Designing a minibinder for an alphaproteobacterial ubiquinol-cytochrome c chaperone domain-containing protein

Target sequence: MSLISRFINILRAPQRKQEGQPAERIYQSVLAASRQPELYIEFDVPDNLDSRFDMLCLHISLVMLRLRQLPDDIQKPLNQSLFDRFFADMDFTLREMGVGDLGVGKRVRKMSEAFMGRLTAYDVALAGDDKEALSLAVARNLRRAETSCAADQRMAAYMRNKHQQLACLSDASLQKGDVDFVAVLAVNGQAYG

Starting binder sequence: MEFKEFEDPKDLRKIFKLALKEIDDEFDEEDDDDDSDDERIKMIPQVAIQFYNLYWEIRKKKQ

Structure prediction before any mutation:
């Protein structure tokens, strides 16, 4: 049949969800890191719902890029649990804001599209050594701007620091959900390395 | 059938958006009266993780 139908059939294959507690610990670490007031102040990010979502996407992306280094039979259940937790939080937040039951699904769909776009943009930008590419990805996906500025360069430096910090964590620590972003905060961001 | 058809991440994102829209179409007509939105919301992370897994397979081939 159509390519879309084949893709949807693949997407509907059963998935196992087995990594609830480690995923919860990871998600709480991501939340704590993404809520640091210093990130908003030092990087000129307004504190509103869109920016909170974008900041959360940034930190979840960093973690997922590390988790994919684990064997597939370990990383897939863990990433699934992390996604379930993240999307449940989006659902809860929208309902607390008064979004009706019939509208929440559409909004969560839009947010999931935005997240996957951000994840792939950060993946590509972090994989290379072009510092301007990451600053531009930050400008587009965190500040929703067309061109980068000095604040984006500082956030890019923060991201590379966390990327390196995550790379140094043992596989065992990750599988337990022991990811502590809050322990290392690069207030300036530019001299981290 | 391999994932060669998805060599450009932009194409894969378009398929992801269409897959999510297909879910909306599937549930809007029949389960409008009670938990249809809840079922749809539960499917979104399932679709997202499958997209991520396919995306990661493409990335591994380019690495």
């Amino acid at each position: 049949m159509s390519l879309i139908s084949r893709f949807i059939n693949i997407l509907r294959a059963p998935q196992r969800k087995q990594e609830g507690q480690p995923a919860e610990r990871i998600y709480q670490s991501v939340l704590a890191a993404s809520r640091q007031p210093e990130l908003y102040i030092e990087f000129d990010v307004p504190d509103n719902l869109d920016s909170r979502f974008d900041m959360l996407c940034l930190h979840i992306s960093l973690v997922m890029l590390r988790l994919r280094q684990l064997p597939d039979d370990i990383q897939k259940p863990l990433n699934q649990s992390l996604f379930d937790r993240f999307f449940a939080d989006m659902d809860f937040t929208l309902r607390e804001m008064g979004v009706g039951d019939l509208g929440v699904g559409k909004r969560v769909r839009k947010m999931s599209e935005a997240f996957m776009g951000r994840l792939t943009a950060y993946d590509v930008a972090l994989a290379g050594d072009d510092k301007e590419a990451l600053s531009l990805a930050v400008a587009r996906n965190l500040r929703r701007a067309e061109t980068s500025c000095a604040a984006d360069q500082r956030m890019a430096a923060y991201m590379r620091n966390k990327h390196q910090q995550l790379a140094c964590l043992s596989d065992a620590s990750l599988q337990k959900g022991d990811v502590d972003f809050v322990a290392v905060l690069a207030v300036n961001g530019q001299a981290y390395g | 059938m391999e994932f060669k058809e998805f060599e450009d991440p932009k194409d894969l994102r378009k398929i992801f958006k269409l897959a999510l829209k297909e879910i909306d179409d599937e549930f809007d007509e029949e389960d409008d009266d009670d938990d249809s939105d809840d079922e749809r919301i539960k499917m979104i992370p399932q679709v997202a993780i499958q997209f991520y897994n396919l995306y990661w397979e493409i990335r591994k081939k380019k690495q």

All structures and binding effects here are predictions, not measurements, and may be mistaken.

What does Ile23Glu, in the binder's first helix, do to the starting design?

Prediction: It underperforms in silico. Ile23 has no steady target contact, yet with glutamate the binder cannot be placed reliably. Perhaps isoleucine supports the binder's own fold. The starting design remains the current lead.

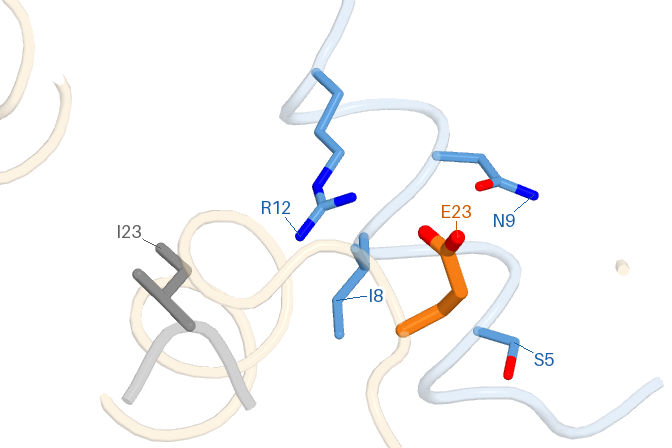
Ile23Glu on the earlier pose near target Ile8 and Arg12, with the old side chain gray, the new orange and target residues blue. In every panel, a dashed line is a polar contact in that particular model; a bond that most other predictions lack is treated as absent in the text.

How does Pro45Lys + Tyr52Ile, in the second helix, fare?

Prediction: Predicted affinity increases greatly, and this variant becomes the current lead. Lys45 keeps proline's contacts with target Phe83, Asp84 and Phe87 and adds a salt bridge to Asp84. Ile52 gives up tyrosine's hydrogen bond to the target's Met64 backbone and its contact with Leu119, nestling against Met64, Phe83 and Met116. Charge pairing, removing a helix-straining proline and a better hydrophobic fit could all contribute.

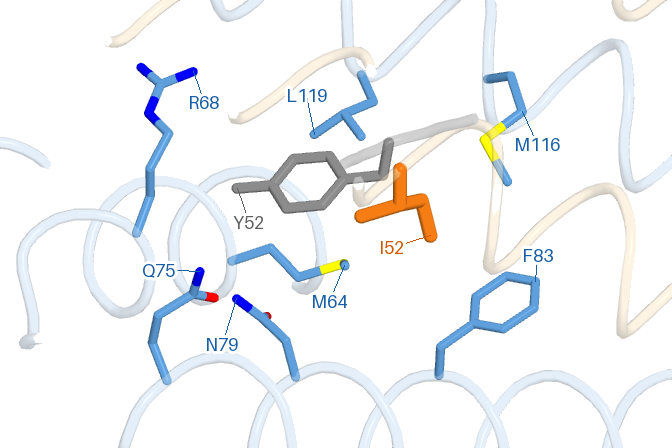
Tyr52Ile among target Met64, Phe83, Met116 and Leu119.

What follows from Lys17Ser + Ala19Glu + Val47Ile + Glu57Tyr?

Prediction: A much weaker binder is expected, with no trustworthy pose. In the current lead, Val47 touches target Leu11, Glu57 pairs with Lys76, and Lys17 grazes Glu113. Ala19 lies by target Ile4, Phe7 and Ile8, where a charge may be unwelcome, but no single cause is isolated.

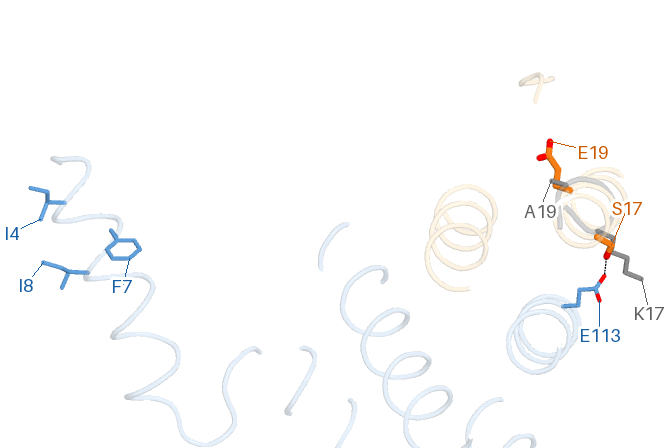
Lys17Ser + Ala19Glu near target Ile4, Phe7, Ile8 and Glu113.

What is the effect of Glu2Leu + Arg13Trp + Asp37Val + Ile49Leu?

Prediction: Predicted affinity is higher, and all four substitutions are carried forward. On the first helix, Trp13 trades arginine's contact with target Thr120 for Glu113, Met116 and Gly117. Val37 rests on target Asp101 and Val104, which aspartate only brushed. Leu49 keeps target Gln80 and Phe83, while position 2 stays uninvolved. Added nonpolar contact may explain the gain.

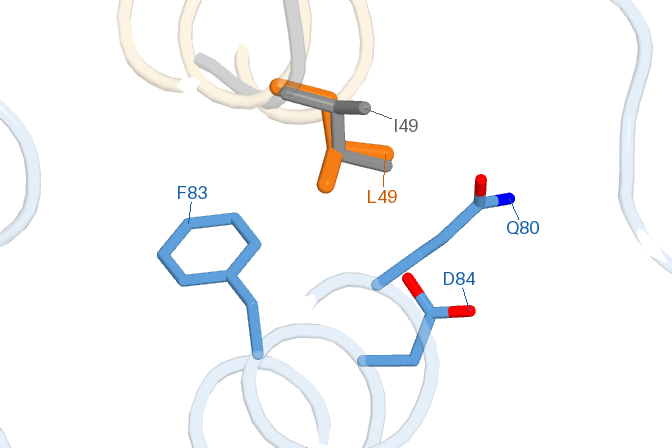
Ile49Leu beside target Gln80, Phe83 and Asp84.

And Lys21Asn, in the first helix?

Prediction: It is predicted to be helpful and joins the current lead. Lys21 had no steady partner, whereas Asn21 hydrogen-bonds to target Arg109, as the binder's Leu20 backbone now does too. A neutral hydrogen-bond acceptor plausibly suits arginine better than another positive charge.

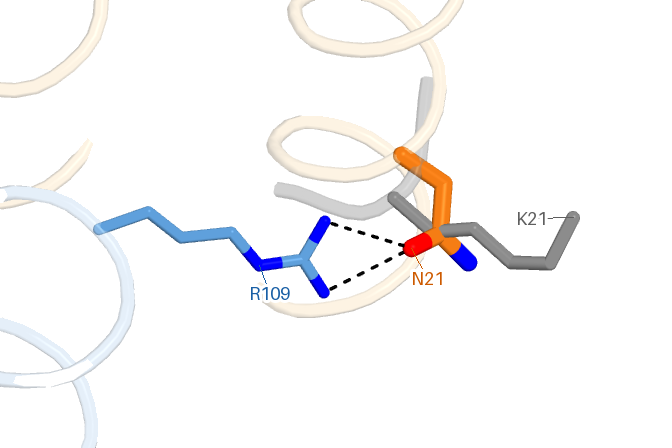
Lys21Asn beside target Arg109.

How does Leu20Asp + Asp28Ser + Arg40Ile + Lys60Phe compare?

Prediction: It underperforms badly in silico, and its placement is uncertain. In the current lead, Leu20 lies against target Arg109 and Glu113, Arg40 meets Gly105, Asp28 grazes Lys106, and Lys60 pairs with Asp72. Phenylalanine cannot make that salt bridge, and Asp20 might repel target Glu113.

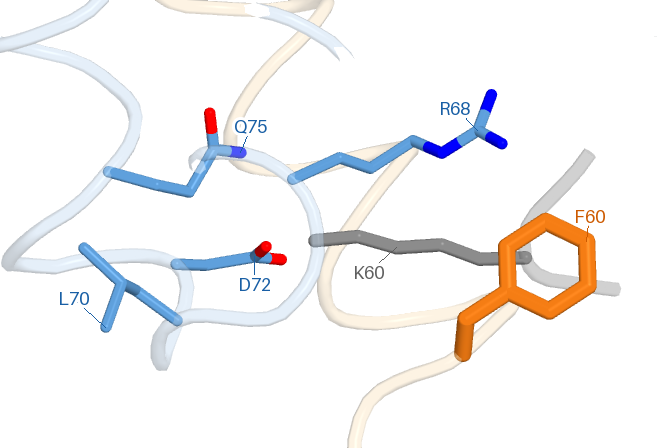
Lys60Phe on the earlier pose near target Arg68, Asp72 and Gln75.

What does Ile23Leu do?

Prediction: Predicted affinity decreases. Leu23 brushes target Ile8, and binder Leu18, Ala19 and Glu22 gain contacts nearby, so the contacts do not explain the decline. With glutamate also unfavorable, isoleucine's particular shape may matter within the binder.

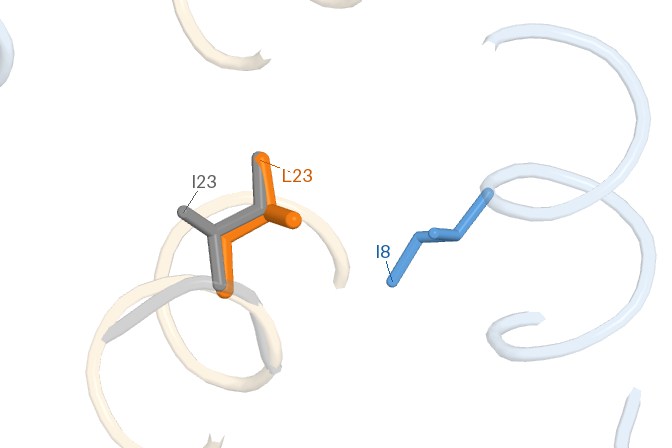
Ile23Leu near target Ile8, with the old binder overlaid on the new pose.

What happens with Asn21Glu + Trp56Leu?

Prediction: Predicted affinity is far lower. Glu21 loses the hydrogen bond to target Arg109 and forms no salt bridge in its place. On the second helix, Trp56 spans target Met64, Arg68 and Leu119 and hydrogen-bonds to Gln75; leucine retains only Arg68. The ring's breadth and its NH group are plausibly both missed, though either substitution could be responsible.

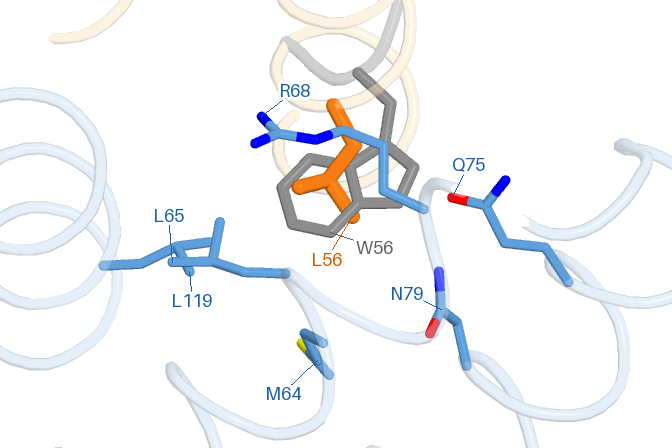
Trp56Leu among target Met64, Arg68, Gln75 and Leu119.

How does Ala48Gly, in the second helix, fare?

Prediction: It is predicted to be harmless but no improvement, so Ala48 stays. Alanine touches target Phe83, while glycine only skims Phe83, Ser112 and Met116. The methyl group seems to contribute little.

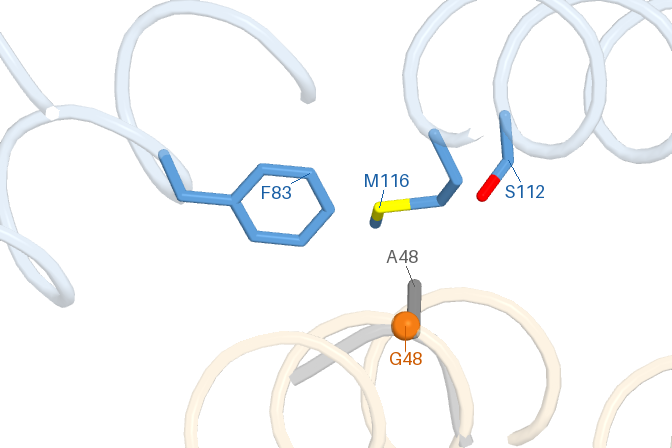
Ala48Gly near target Phe83, Ser112 and Met116, with the old binder overlaid on the new pose.

What about Phe16Met + Leu20Gln, both in the first helix?

Prediction: This is expected to be a far weaker binder. Phe16 covers target Glu113 and Met116, but methionine merely grazes Phe7. Gln20 gains a hydrogen bond to target Ser112 while losing Glu113 and the backbone bond to Arg109. One polar bond apparently cannot replace this hydrophobic cover.

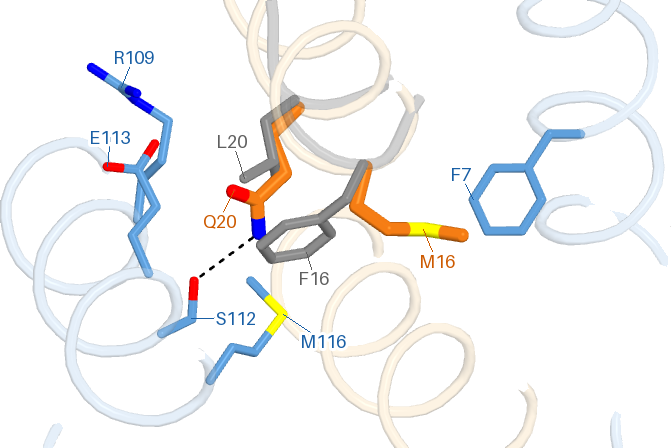
Phe16Met + Leu20Gln near target Arg109, Ser112, Glu113 and Met116, with the old binder overlaid on the new pose.

What does Leu20Asn + Asp38Tyr + Ile44Gln + Lys45Asn bring?

Prediction: Predicted affinity decreases sharply. The pose shifts, and although Asn20 hydrogen-bonds to target Arg109 and Glu113, Tyr38 forfeits the salt bridge to Arg95. Gln44 loses target Phe87 and Val108, and Asn45 loses Phe87 and holds Asp84 by just a hydrogen bond. Polar amides probably suit this greasy patch poorly.

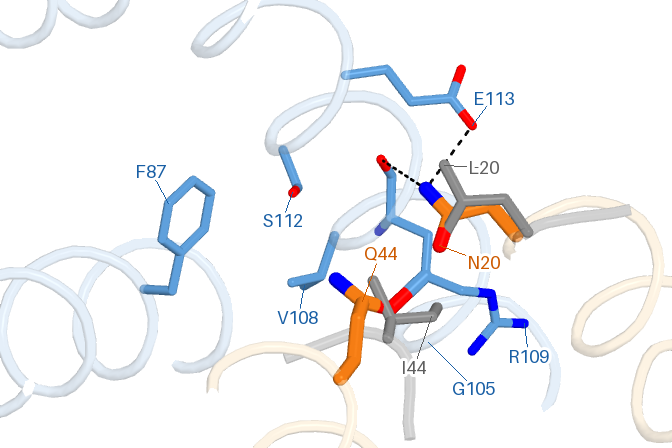
Leu20Asn + Ile44Gln near target Phe87, Val108, Arg109 and Glu113.

How does Trp13Asp + Asp32Glu + Val37Ala + Glu57Asp perform?

Prediction: It underperforms in silico. Asp13 abandons target Met116 and Gly117, and Glu32, in the binder's loop, lets go of Leu102. Ala37, like valine, barely reaches target Arg95, and Asp57 preserves the pairing with Lys76. The missing tryptophan is a plausible, though unisolated, cause.

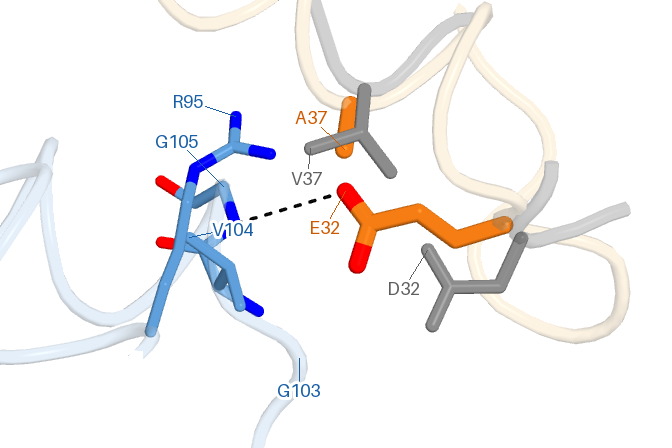
Asp32Glu + Val37Ala near target Arg95 and Val104, with the old binder overlaid on the new pose.

What results from Asp24Glu + Arg40Asn + Ile41Val + Ile44Ser?

Prediction: The set is predicted to be very harmful. Glu24 loses the salt bridge to target Arg109, though Asn40 exchanges Gly105 for a hydrogen bond to that arginine. Val41 loses target Phe87 and Asp91 while gaining Val104, and Ser44 loses Phe87 and Val108. The smaller side chains likely leave this hydrophobic surface underfilled.

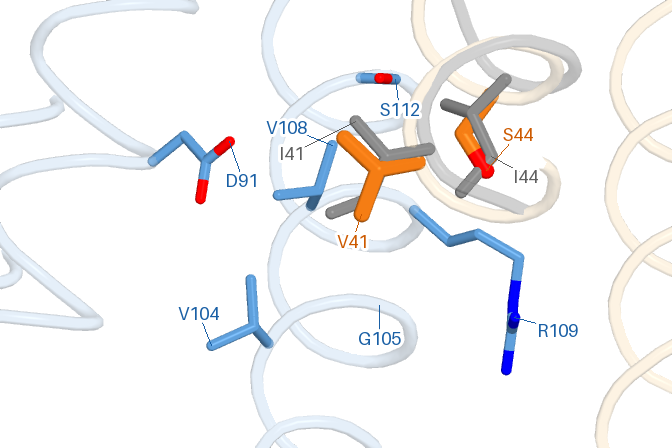
Ile41Val + Ile44Ser near target Asp91, Val108 and Arg109, with the old binder overlaid on the new pose.

What is the outcome of Leu20Ala + Asp28Gly + Glu57Lys + Lys60Glu?

Prediction: Predicted affinity is much lower, and no dependable complex emerges. Alanine offers target Arg109 and Glu113 less surface than leucine, while Asp28 had little contact to lose. Binder Glu57 and Lys60 pair with target Lys76 and Asp72, respectively, so reversing their charges could turn attraction into repulsion.

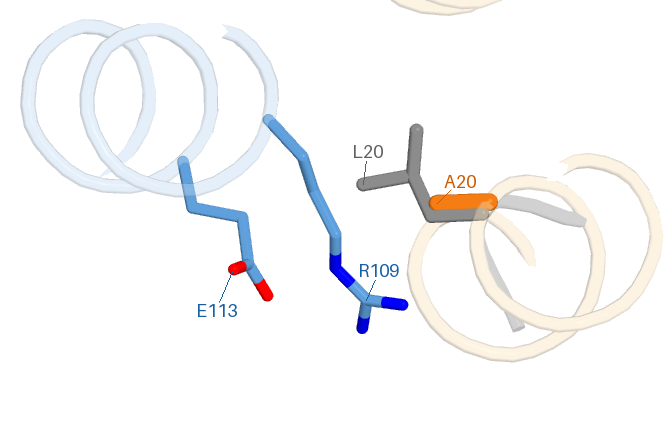
Leu20Ala on the earlier pose beside target Arg109 and Glu113.

How about Lys17Tyr + Asp28Tyr + Ala48Met + Ile52Glu?

Prediction: It underperforms by a wide margin in silico. Tyr17 loses the salt bridge to target Glu113, and Tyr28 finds no partner. Glu52 pairs with target Arg68 but leaves Met64 and Phe83. Met48 reaches more of the target, including Phe87, yet binder Ile44 loses that residue. Crowding and a charge in a nonpolar site may both hurt.

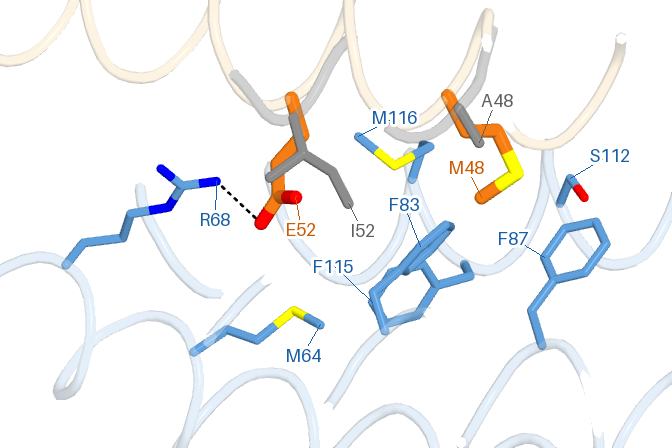
Ala48Met + Ile52Glu among target Met64, Arg68, Phe83, Phe87 and Met116.

What does Asp32Tyr + Asp38Trp + Lys45Met + Trp56Asp do?

Prediction: Predicted affinity falls steeply, with the binding pose unresolved. Tyr32 replaces a loop residue touching target Leu102. Trp38 and Met45 cannot form the salt bridges to target Arg95 and Asp84, and Asp56 seems ill suited to covering Met64 and Leu119.

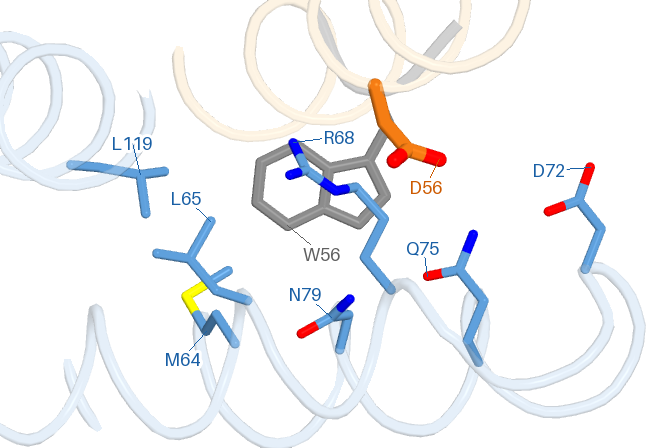
Trp56Asp on the earlier pose near target Met64, Arg68, Gln75 and Leu119.

How does Leu20Val + Ala48Glu + Phe51Val + Lys60Pro fare?

Prediction: A far weaker binder is expected, and its position cannot be trusted. The valines shrink side chains that meet target Arg109 and Glu113 (Leu20) and Met116 and Thr120 (Phe51). Glu48 would put a charge against target Phe83, and Pro60 cannot pair with Asp72 and may distort the helix.

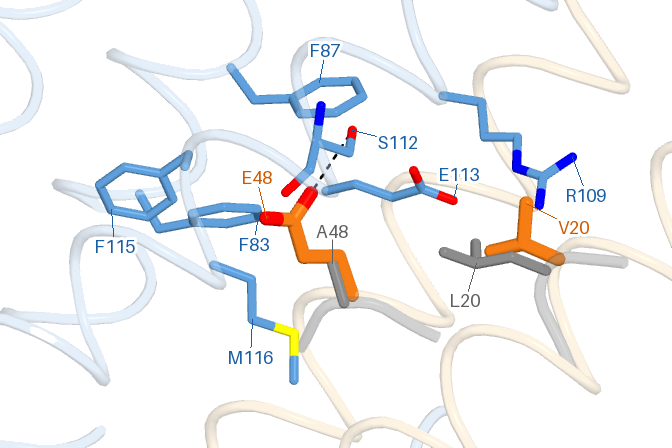
Leu20Val + Ala48Glu near target Phe83, Phe87, Arg109 and Glu113.

What follows from Asp24Glu + Asp38Arg + Arg40Ile + Phe51Ala?

Prediction: Predicted affinity is lower. Glu24 keeps the salt bridge to target Arg109 this time, but Arg38 faces Arg95 with a like charge. Ile40 only brushes target Gly105, and Ala51 loses Thr120 and most of its hold on Met116. Repulsion and lost aromatic contact are reasonable explanations.

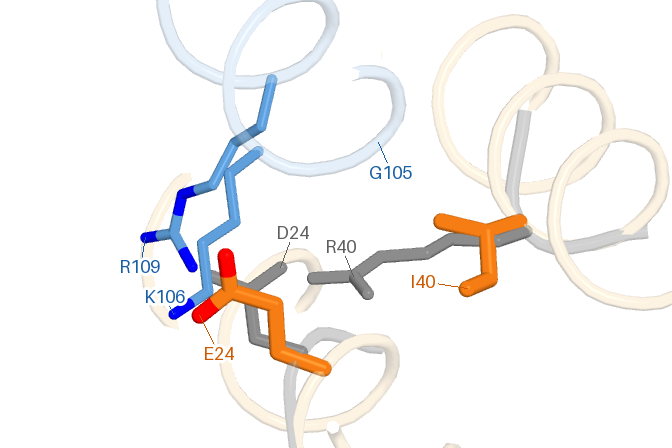
Asp24Glu + Arg40Ile near target Gly105, Lys106 and Arg109, with the old binder overlaid on the new pose.

The best design overall carries Glu2Leu + Arg13Trp + Lys21Asn + Asp37Val + Pro45Lys + Ile49Leu + Tyr52Ile. It far outperforms the starting design in silico, and its interface is modelled with confidence.

Final binder sequence: MLFKEFEDPKDLWKIFKLALNEIDDEFDEEDDDDDSVDERIKMIKQVALQFINLYWEIRKKKQ

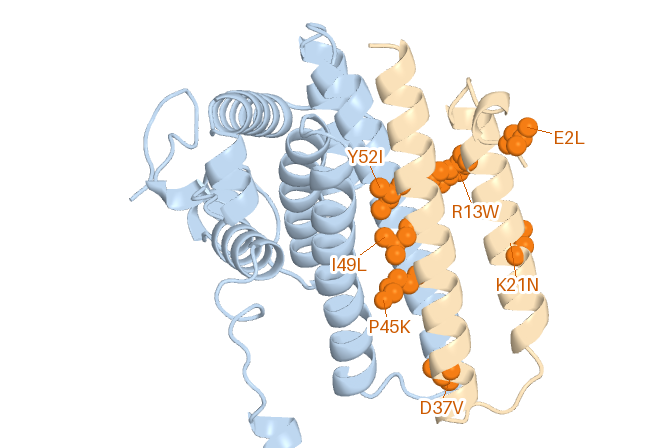
The final complex, with the target pale blue, the binder pale orange and the changed side chains as orange spheres.

The predictions favor hydrophobic cover over target Met64, Phe83, Phe87, Val108, Met116 and Leu119. The binder's second helix supplies it through aliphatic Ile41, Ile44, Leu49 and Ile52 and aromatic Phe51 and Trp56, with alanine or glycine at 48. On the first helix, Trp13, Phe16 and Leu20 cover the target's stretch from Arg109 to Gly117.

Around this core, the predictions favor matched polar partners: binder Asn21 and Asp24 for target Arg109, acidic residues at 38 and 57 for target Arg95 and Lys76, and lysines at 17, 45 and 60 for target Glu113, Asp84 and Asp72. Binder Tyr55 and Arg59 engage target Asp123, though neither was varied.

They disfavor shrinking the large hydrophobic side chains or making them polar, reversing paired charges, and replacing binder Ile23 despite its lack of target contact. Most of these preferences are inferred from combined substitutions; only positions 21, 23 and 48 were changed alone.